The target is a DUF5659 domain-containing protein from Clostridia, and the binder is an 84-residue minibinder built from helices.

Target sequence: MYNFENVKGLYEDGYRCIYYDNTENNPSVYLKNFESEDSKEIQFENEEQFAQFKDYLDSLNTLRD

Starting binder sequence: SMEKEKLLEQLEELIERIKNGEFKSTEEVFKEVEKLDWPKDPSIEISLMDLYVAMKEGESKIYLAEYLEELLKHLIIKWAAEDN

A model of the two together, with the target as the first chain:
Amino acid sequence: MYNFENVKGLYEDGYRCIYYDNTENNPSVYLKNFESEDSKEIQFENEEQFAQFKDYLDSLNTLRD
Amino acid sequence: SMEKEKLLEQLEELIERIKNGEFKSTEEVFKEVEKLDWPKDPSIEISLMDLYVAMKEGESKIYLAEYLEELLKHLIIKWAAEDN
Repeated sequence: MYNFENVKGLYEDGYRCIYYDNTENNPSVYLKNFESEDSKEIQFENEEQFAQFKDYLDSLNTLRD
Repeated sequence: SMEKEKLLEQLEELIERIKNGEFKSTEEVFKEVEKLDWPKDPSIEISLMDLYVAMKEGESKIYLAEYLEELLKHLIIKWAAEDN
């Protein structure tokens, strides 16, 4: 189980989210670091942690615009 | 469904066009990605946002193609499971 801070740390290390599976109580995410070729499939602790991560991604898009 | 199968075929074709060098820039690639008939799915919207961010970070056309390939693989599996 991962929280927002853990997944944000993965993003900062070069992992990118390929797909989000929100069909269960715990959202899951497949990530890949294309530089290292490492991939992970993780689950968020809950939807609140997933929502915090989504807000983080939105802030990245907004800051770059 | 037939709509999802059509999207997967279109995506596969677009990936091949990118790899074959049919586009001049990553902006052109992303515009073609946006034209696909994506189903309304919050998970896909997030994936497309990540792709947009990668484009803005200056990632290559090949990176975008590889990202789309991984997404294609995941959707094939996910949607095959839904049909069963």

The site on the target combines two surfaces. One is a patch of β-strand running from Arg16 to Tyr20, flanked by Tyr30, Lys32 and the nearby loop residue Phe34. The other is helical, from Phe50 to Arg64, with Lys54, Leu57 and Asn61 along it. The site therefore offers greasy and aromatic surface, exposed strand backbone, and several charges.

The binder meets it with two helices. Its third helix carries Ser43, Ile46, Ser47, Asp50, Tyr52, Val53 and Glu57, and reaches both surfaces. Its fourth helix carries Tyr63, Glu66, Tyr67, Glu70, Leu71, His74 and Leu75, and lies over the strands and Phe34. Everything below, structures and effects alike, is computed by predicting each complex and judging its interface; nothing has been measured in a lab.

## Round 1: Glu57 to histidine

Glu57, on the binder's third helix, forms salt bridges with the target's Arg16 and Arg64. What happens with histidine in place of Glu57?

Prediction: binding strength stays about the same, so the starting design remains the current lead. Both salt bridges go, and His57 only grazes the target's Leu60 and Leu63. Since the loss costs so little, those charge pairs were probably not worth much in this setting.

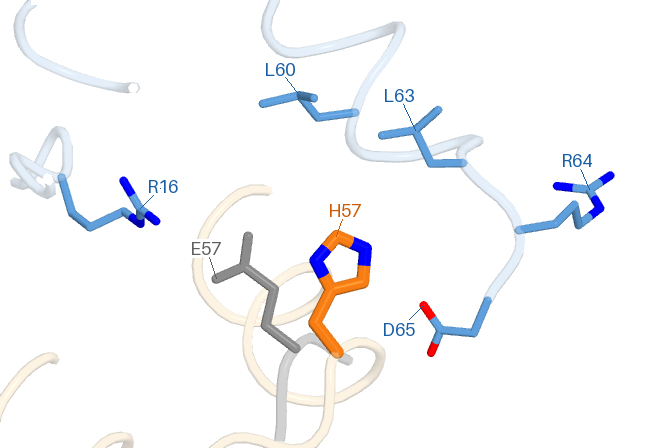
Close-up of histidine in place of Glu57, with the old side chain in gray, the new one in orange and the target's residues, including Arg16 and Arg64, in blue. In every panel, a dashed line is a polar contact in that particular model; the text follows the consensus of the predictions, so the two can differ.

## Round 2: Asp50, Val53 and Tyr67 together

Here three binder positions change at once: isoleucine in place of Asp50, glutamine in place of Val53, and isoleucine in place of Tyr67. Asp50 and Tyr67 both hydrogen-bond to the backbone of the target's Cys17, while Val53 sits against its Asn61. Does the trade pay?

Prediction: no real change in affinity, and the current lead stands. Both hydrogen bonds to Cys17 disappear. In return, Ile50 packs against the target's Tyr11, Gln53 hydrogen-bonds to that same tyrosine, and Ile67 keeps its hold on Ile18 and Phe34. Greasy contact may be making up for lost polar contact, but the three changes can't be separated.

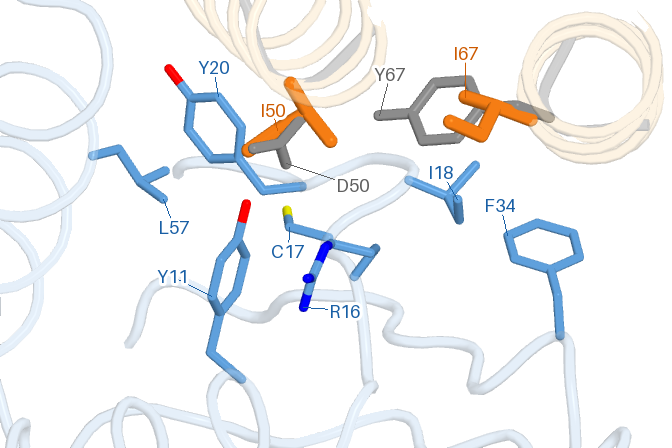
Close-up of isoleucine in place of Asp50 and of Tyr67, near the target's Tyr11, Cys17, Ile18 and Phe34.

## Round 3: His74 to leucine

His74, on the binder's fourth helix, rests against two target aromatics, Tyr19 and Tyr30. Would leucine in place of His74 do better there?

Prediction: the complex is neither stabilized nor destabilized to any real degree, and the change is not kept. Leu74 holds both tyrosines and adds contact with the target's Ile18. The likely reading is that this spot tolerates either a ring or a medium-sized greasy side chain.

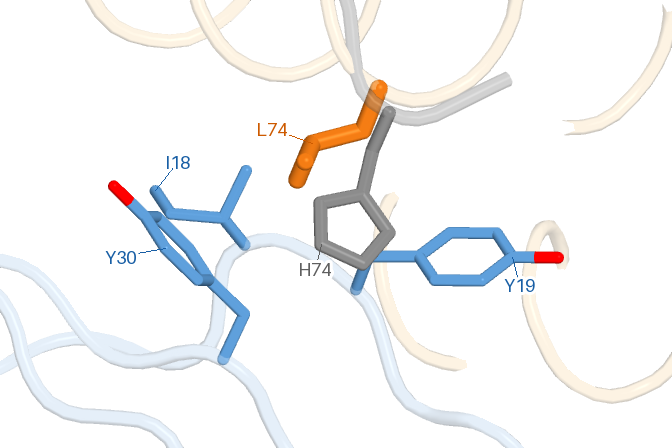
Close-up of leucine in place of His74, beside the target's Ile18, Tyr19 and Tyr30.

## Round 4: Lys56, Leu71 and Leu75 together

This round combines arginine in place of Lys56, aspartate in place of Leu71, and valine in place of Leu75. In the lead, Lys56 comes close to the target's Asp65 without doing much, while Leu71 and Leu75 both pack against its Tyr19. Can the fourth helix spare that greasy surface?

Prediction: this version is less likely to bind, by the model, and is dropped. No reliable placement emerges for the new side chains, so their contacts can't be read. A charged aspartate where leucine met an aromatic ring is a plausible culprit, though the round doesn't isolate it.

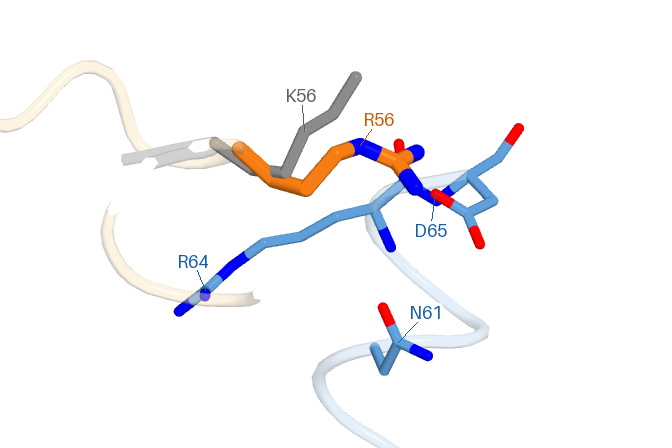
Close-up of arginine in place of Lys56, laid onto the earlier design's pose, near the target's Asn61, Arg64 and Asp65.

## Round 5: Ile46, Val53 and Leu75 together

Three more changes arrive together: phenylalanine in place of Ile46, isoleucine in place of Val53, and tyrosine in place of Leu75. Ile46 lies between the target's strand and helix, touching Tyr20, Phe50 and Lys54. Val53 sits on Asn61, and Leu75 on Tyr19. Does extra bulk help?

Prediction: the trio is predicted to bind more tightly, and it becomes the current lead. Phe46 reaches the target's Cys17, Tyr20, Phe53, Lys54 and Leu57, and Ile53 adds Leu57 to Asn61. Tyr75, by contrast, makes only slight contact with Tyr19. The larger greasy side chains on the third helix probably fill the groove better, but no single change can claim the gain.

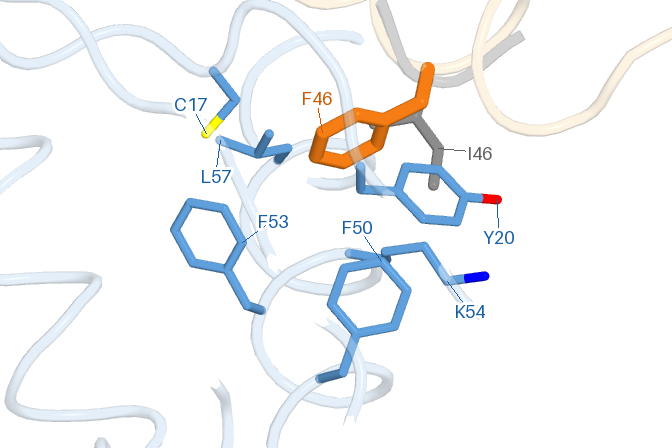
Close-up of phenylalanine in place of Ile46, surrounded by the target's Cys17, Tyr20, Phe50, Phe53, Lys54 and Leu57.

## Round 6: Pro42 to phenylalanine

Pro42 sits at the start of the binder's third helix and makes only marginal contact with the target's Tyr20. Is phenylalanine in place of Pro42 a way to gain more surface?

Prediction: predicted affinity decreases, so Pro42 stays. This happens even though Phe42 packs against the target's Tyr20, Phe50 and Lys54. The contacts alone don't explain the result; losing proline's rigidity may be part of the cost.

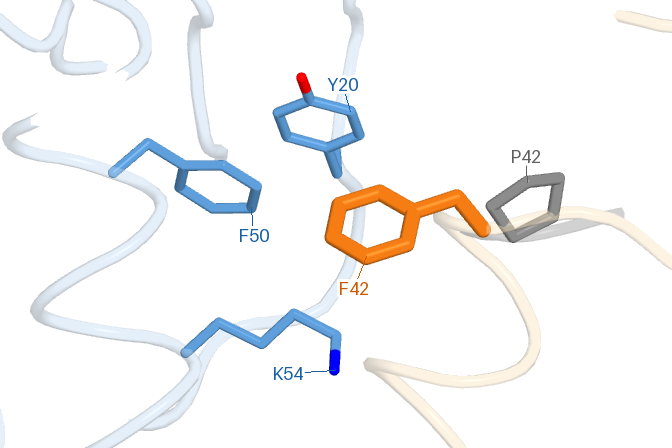
Close-up of phenylalanine in place of Pro42, near the target's Tyr20, Phe50 and Lys54.

## Round 7: Leu71 and Tyr75 together

On the fourth helix, Leu71 now packs against the target's Ile18, and Tyr75 lies at the edge of Tyr19. What if both become phenylalanine, in place of Leu71 and in place of Tyr75?

Prediction: the double change is predicted to destabilize the complex, and the lead is unchanged. Neither new ring settles into a pose the model trusts. Phenylalanine may simply be too large for the space leucine occupies, though the pair leaves it open which change does the harm.

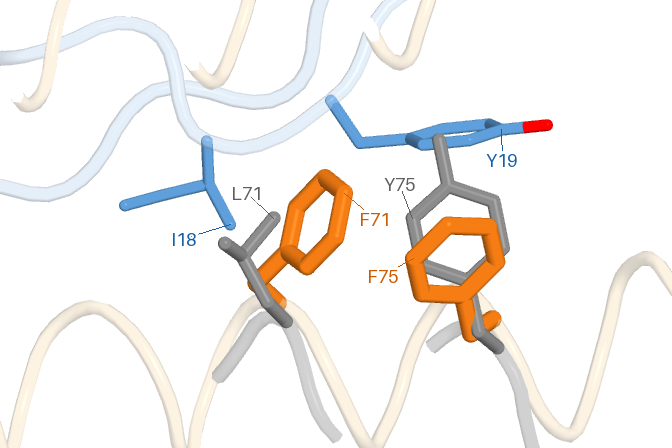
Close-up of phenylalanine in place of Leu71 and of Tyr75, beside the target's Ile18 and Tyr19.

## Round 8: Glu70 to glutamine

Glu70 forms a salt bridge with the target's Lys32 and also lies against Ile18 and Phe34. Glutamine in place of Glu70 is nearly the same size but carries no charge. Does the charge matter?

Prediction: predicted binding is weaker without it, and Glu70 is retained. The model gives no dependable position for Gln70. With shape almost constant, the missing negative charge opposite Lys32 is the likeliest reason.

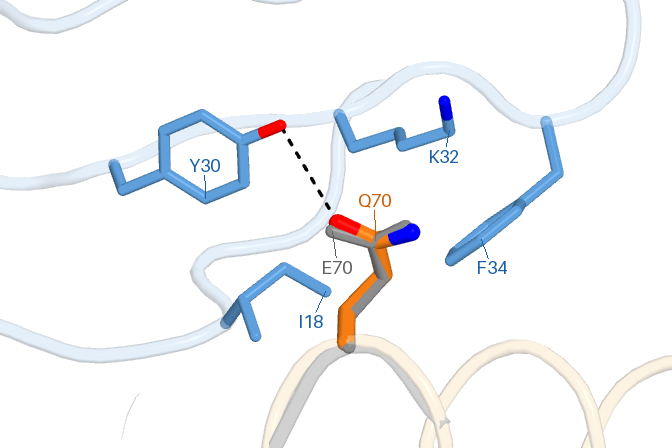
Close-up of glutamine in place of Glu70, near the target's Ile18, Tyr30, Lys32 and Phe34.

## Round 9: Ser43 and Ser47 together

Two small serines on the binder's third helix hydrogen-bond to the target's strand backbone, Ser43 at Tyr20 and Ser47 at Ile18. What follows from valine in place of Ser43 and phenylalanine in place of Ser47?

Prediction: much weaker binding is expected, and both serines stay. Neither valine nor phenylalanine can make a side-chain hydrogen bond, and the model no longer places this region with confidence. Losing two polar links to the strand probably hurts, and the bulk of Phe47 may add to it.

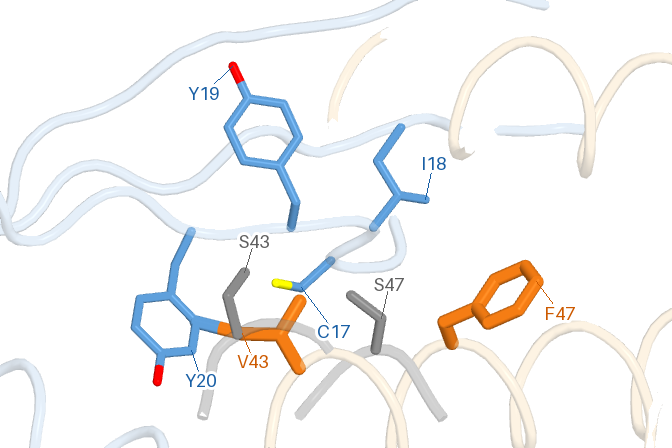
Close-up of valine in place of Ser43 and phenylalanine in place of Ser47, along the target's Cys17, Ile18, Tyr19 and Tyr20.

## Round 10: Tyr52 to glutamine

Tyr52, on the third helix, packs against the target's Asn61, a polar residue. How does glutamine in place of Tyr52 compare?

Prediction: predicted affinity increases by a wide margin, and Gln52 joins the current lead. It still packs on Asn61 and now hydrogen-bonds to it as well. Elsewhere, the binder's Asp50 gains a salt bridge with the target's Arg16, Lys56 a hydrogen bond to Asn61, and Tyr63 contact with Arg16. A polar partner for a polar residue is the natural explanation, and as a single change it earns the credit.

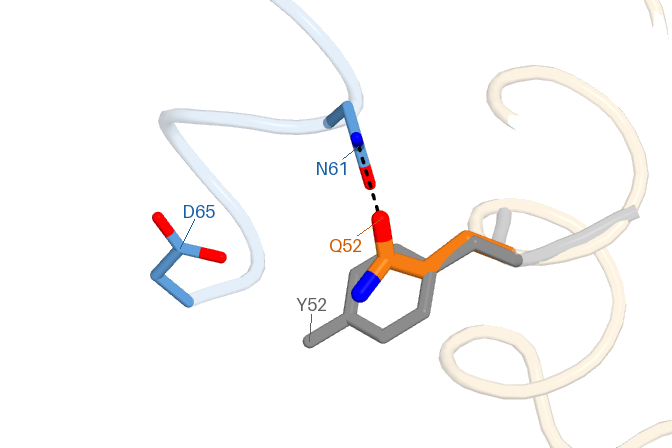
Close-up of glutamine in place of Tyr52, facing the target's Asn61 and Asp65.

## Round 11: His74 to phenylalanine

His74 still rests on the target's Tyr19. Is phenylalanine in place of His74 a better match for that ring?

Prediction: the swap is predicted to bind more weakly, so His74 remains. Phe74 does sit on Tyr19, and the binder's Ser43, Tyr75 and Lys78 crowd onto it too. Meanwhile the contacts that Asp50 and Tyr63 made with Arg16 vanish, as does Gln52's packing on Asn61. The bulkier ring may shift the binder slightly, at the expense of these contacts.

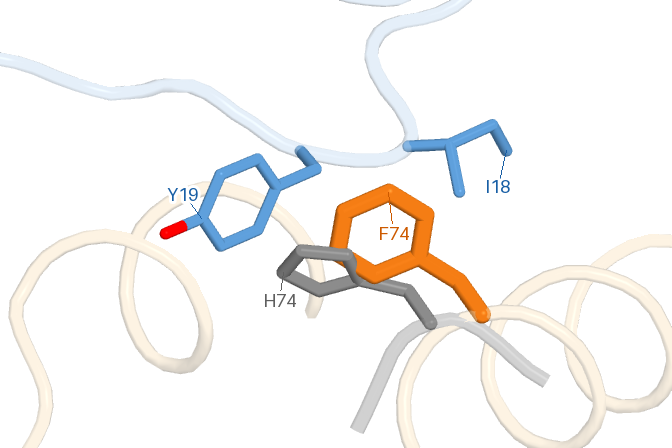
Close-up of phenylalanine in place of His74, beside the target's Ile18 and Tyr19.

## Round 12: Ala54, Glu66 and Tyr67 together

This set is asparagine in place of Ala54, serine in place of Glu66, and glutamate in place of Tyr67. Ala54 barely meets the target's Arg16, and Glu66 lies on Phe34. Tyr67 packs on Arg16, Ile18 and Phe34 and hydrogen-bonds to the backbone of Cys17. Can the center of the fourth helix turn more polar?

Prediction: by the model, this version is far less likely to bind, and none of it is kept. All three new side chains lack a trustworthy placement. Putting a charge where an aromatic ring covered greasy target residues is the probable weak point, though the changes were not tested apart.

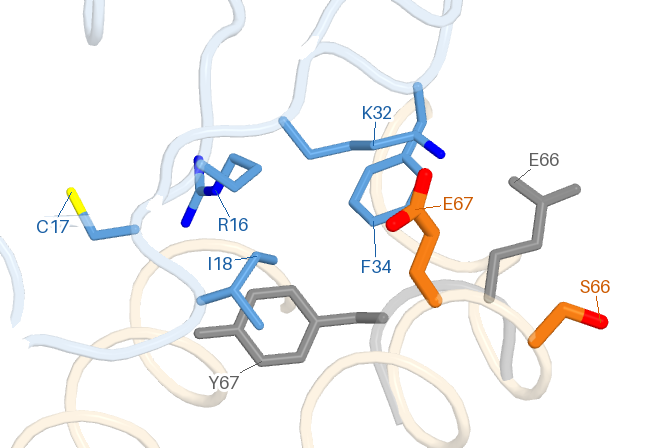
Close-up of glutamate in place of Tyr67 and serine in place of Glu66, laid onto the earlier design's pose, near the target's Arg16, Cys17, Ile18, Lys32 and Phe34.

## Round 13: Leu71 to methionine

Methionine in place of Leu71 is a gentle change, greasy for greasy, at a residue that packs on the target's Ile18. Is it gentle enough?

Prediction: the complex is predicted to be destabilized, and Leu71 stays. Met71 scarcely meets Ile18. The binder also loses Asp50's salt bridge and Tyr63's packing on Arg16, along with Gln52's packing on Asn61, while Phe46 gains Phe50 and Tyr75 gains Tyr19. Methionine's longer, floppier chain probably fits this spot less well.

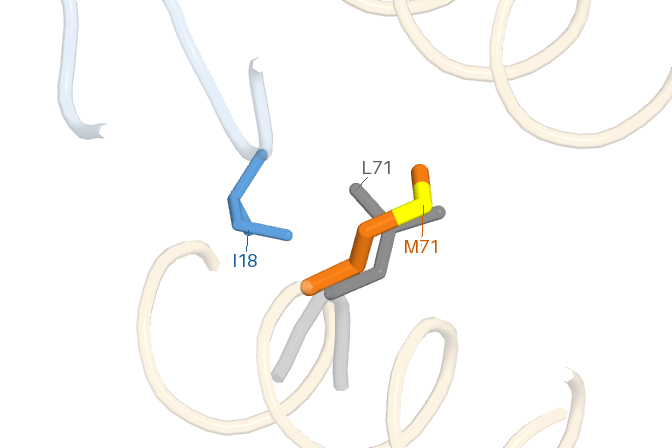
Close-up of methionine in place of Leu71, next to the target's Ile18.

## Round 14: Gln52 and Tyr63 together

Gln52 hydrogen-bonds to the target's Asn61, and Tyr63 covers Arg16 and Phe34. What do glutamate in place of Gln52 and asparagine in place of Tyr63 do?

Prediction: weaker binding is predicted, and the lead holds. Glu52 keeps its hydrogen bond but brings a negative charge close to the target's Asp65. Asn63 keeps Phe34 and loses Arg16. Asp50's salt bridge with Arg16 also goes, though the binder's Glu59 picks one up. Like charges near Asp65 could account for some of the loss, but the two changes stay entangled.

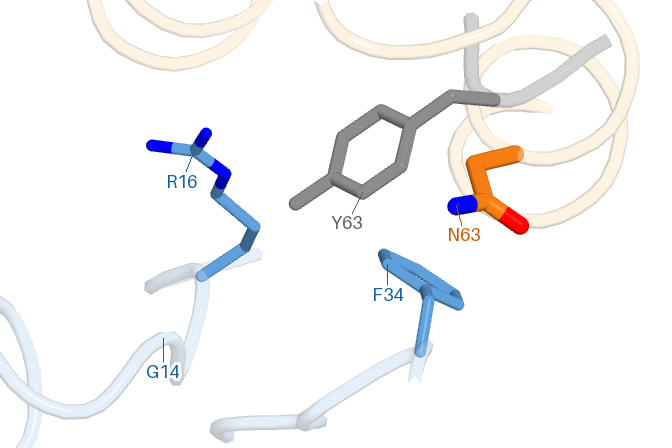
Close-up of asparagine in place of Tyr63, near the target's Gly14, Arg16 and Phe34.

## Round 15: Tyr63 and Tyr67 together

The same two fourth-helix tyrosines now take other rings: histidine in place of Tyr63 and phenylalanine in place of Tyr67. Does the binder miss the hydroxyl groups?

Prediction: predicted binding is stronger, and both changes enter the current lead. His63 keeps the target's Phe34 but not Arg16. Phe67 gives up its hydrogen bond to Cys17 yet packs on Cys17, Ile18 and Phe34. Phe46 also gains Tyr19 and Phe50. At position 67, a purely greasy ring probably suits these neighbors, though the pair shares the credit.

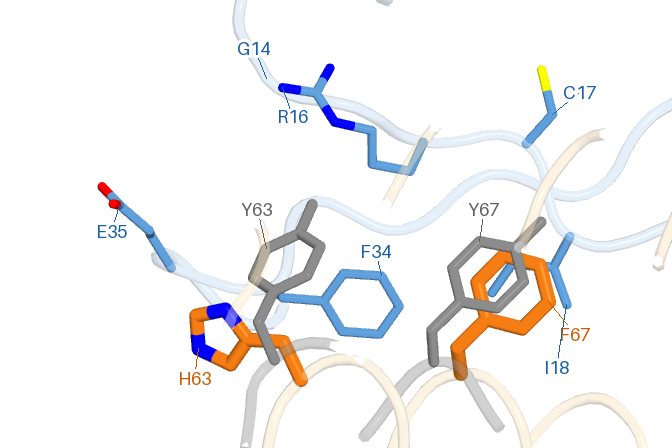
Close-up of phenylalanine in place of Tyr67 and histidine in place of Tyr63, around the target's Arg16, Cys17, Ile18 and Phe34.

## Round 16: Phe46, Ser47 and Glu66 together

Phe46 now touches six target residues: Cys17, Tyr19, Tyr20, Phe50, Lys54 and Leu57. This round puts valine in place of Phe46, methionine in place of Ser47, and arginine in place of Glu66, which sits on Phe34 with the target's like-charged Glu37 nearby. Can the interface absorb all three?

Prediction: affinity is predicted to fall sharply, and the lead is untouched. The model offers no confident placement for any of the new side chains. Valine is much smaller than phenylalanine and would likely leave part of the groove empty, but the blame can't be assigned to one change.

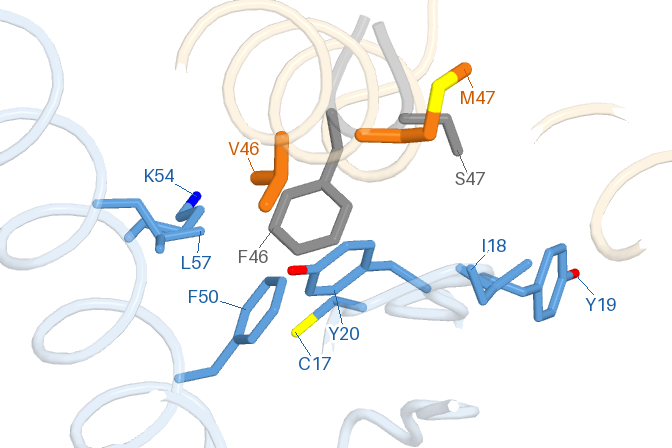
Close-up of valine in place of Phe46 and methionine in place of Ser47, near the target's Ile18, Tyr20, Phe50, Lys54 and Leu57.

## Round 17: Glu66 and Leu71 together

Glutamine in place of Glu66 removes the negative charge near the target's Glu37. Phenylalanine in place of Leu71 enlarges a side chain that packs on Ile18 and Tyr19. Do they work as a pair?

Prediction: the pair is predicted to bind far more weakly, and neither change is kept. Gln66 still covers Phe34, but Phe71 only brushes Ile18 and loses Tyr19. The binder's Ile53 also loses Leu60, and Glu59 loses Arg16. Poor fit of the larger ring at position 71 is the likelier problem, though not an isolated one.

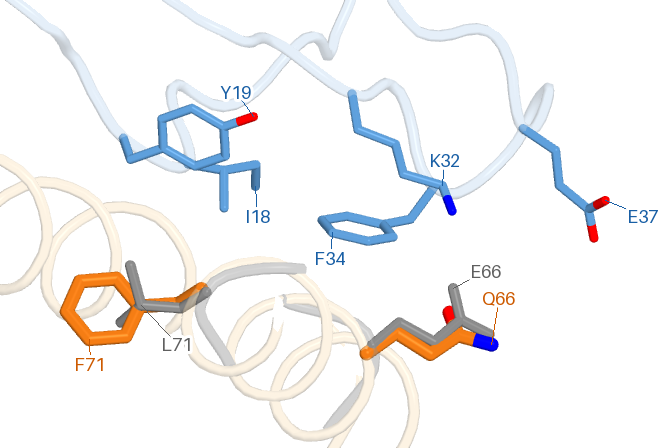
Close-up of glutamine in place of Glu66 and phenylalanine in place of Leu71, near the target's Ile18, Tyr19, Phe34 and Glu37.

## Where the design ends up

The best design overall is the lead from round 15, predicted to bind far more strongly than the start. It carries Phe46, Gln52, Ile53, His63, Phe67 and Tyr75.

Final binder sequence: SMEKEKLLEQLEELIERIKNGEFKSTEEVFKEVEKLDWPKDPSIEFSLMDLQIAMKEGESKIHLAEFLEELLKHYIIKWAAEDN

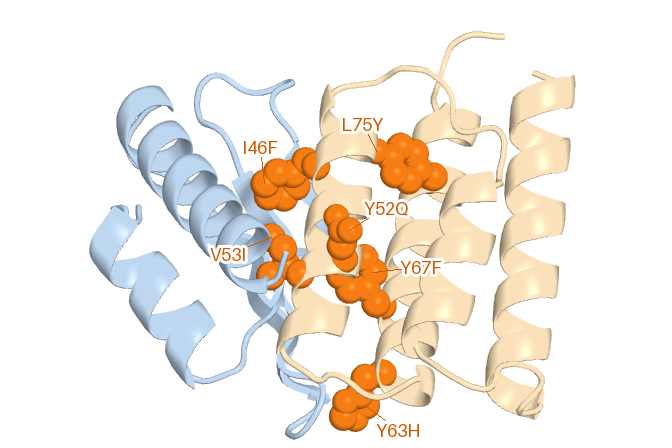
The whole final complex, with the target in pale blue, the binder in pale orange, and the side chains that differ from the start as orange spheres.

## What this target wants from a binder

The predictions favor a large greasy side chain at position 46, in the groove between the target's strand and helix; phenylalanine arrived there in a winning trio, and valine appeared in a losing one. Isoleucine at 53 supports it against Leu57, Leu60 and Asn61. Position 52 faces Asn61 and favors a neutral polar side chain: glutamine is the clearest single gain, while glutamate, tested only alongside another change, came out weaker near Asp65.

Against the strand, small serines at 43 and 47 look worth keeping for their backbone hydrogen bonds, since every set that replaced them did much worse. Position 67 favors an aromatic, with phenylalanine in the best design. Isoleucine was tolerated there in a mixed set, and glutamate fell in a poor one. Position 71 favors leucine specifically: methionine alone weakened the prediction, and the sets containing phenylalanine or aspartate lost too. Glu70 should keep its charge for Lys32, whereas Glu57's charge seemed dispensable in the starting design.

The things to avoid are charges over the greasy strand, oversized rings at 71 and 74, and replacing Pro42 just to add contact. More contact did not always mean a better prediction; what counted was whether a new side chain suited its neighbors without costing the binder its other contacts.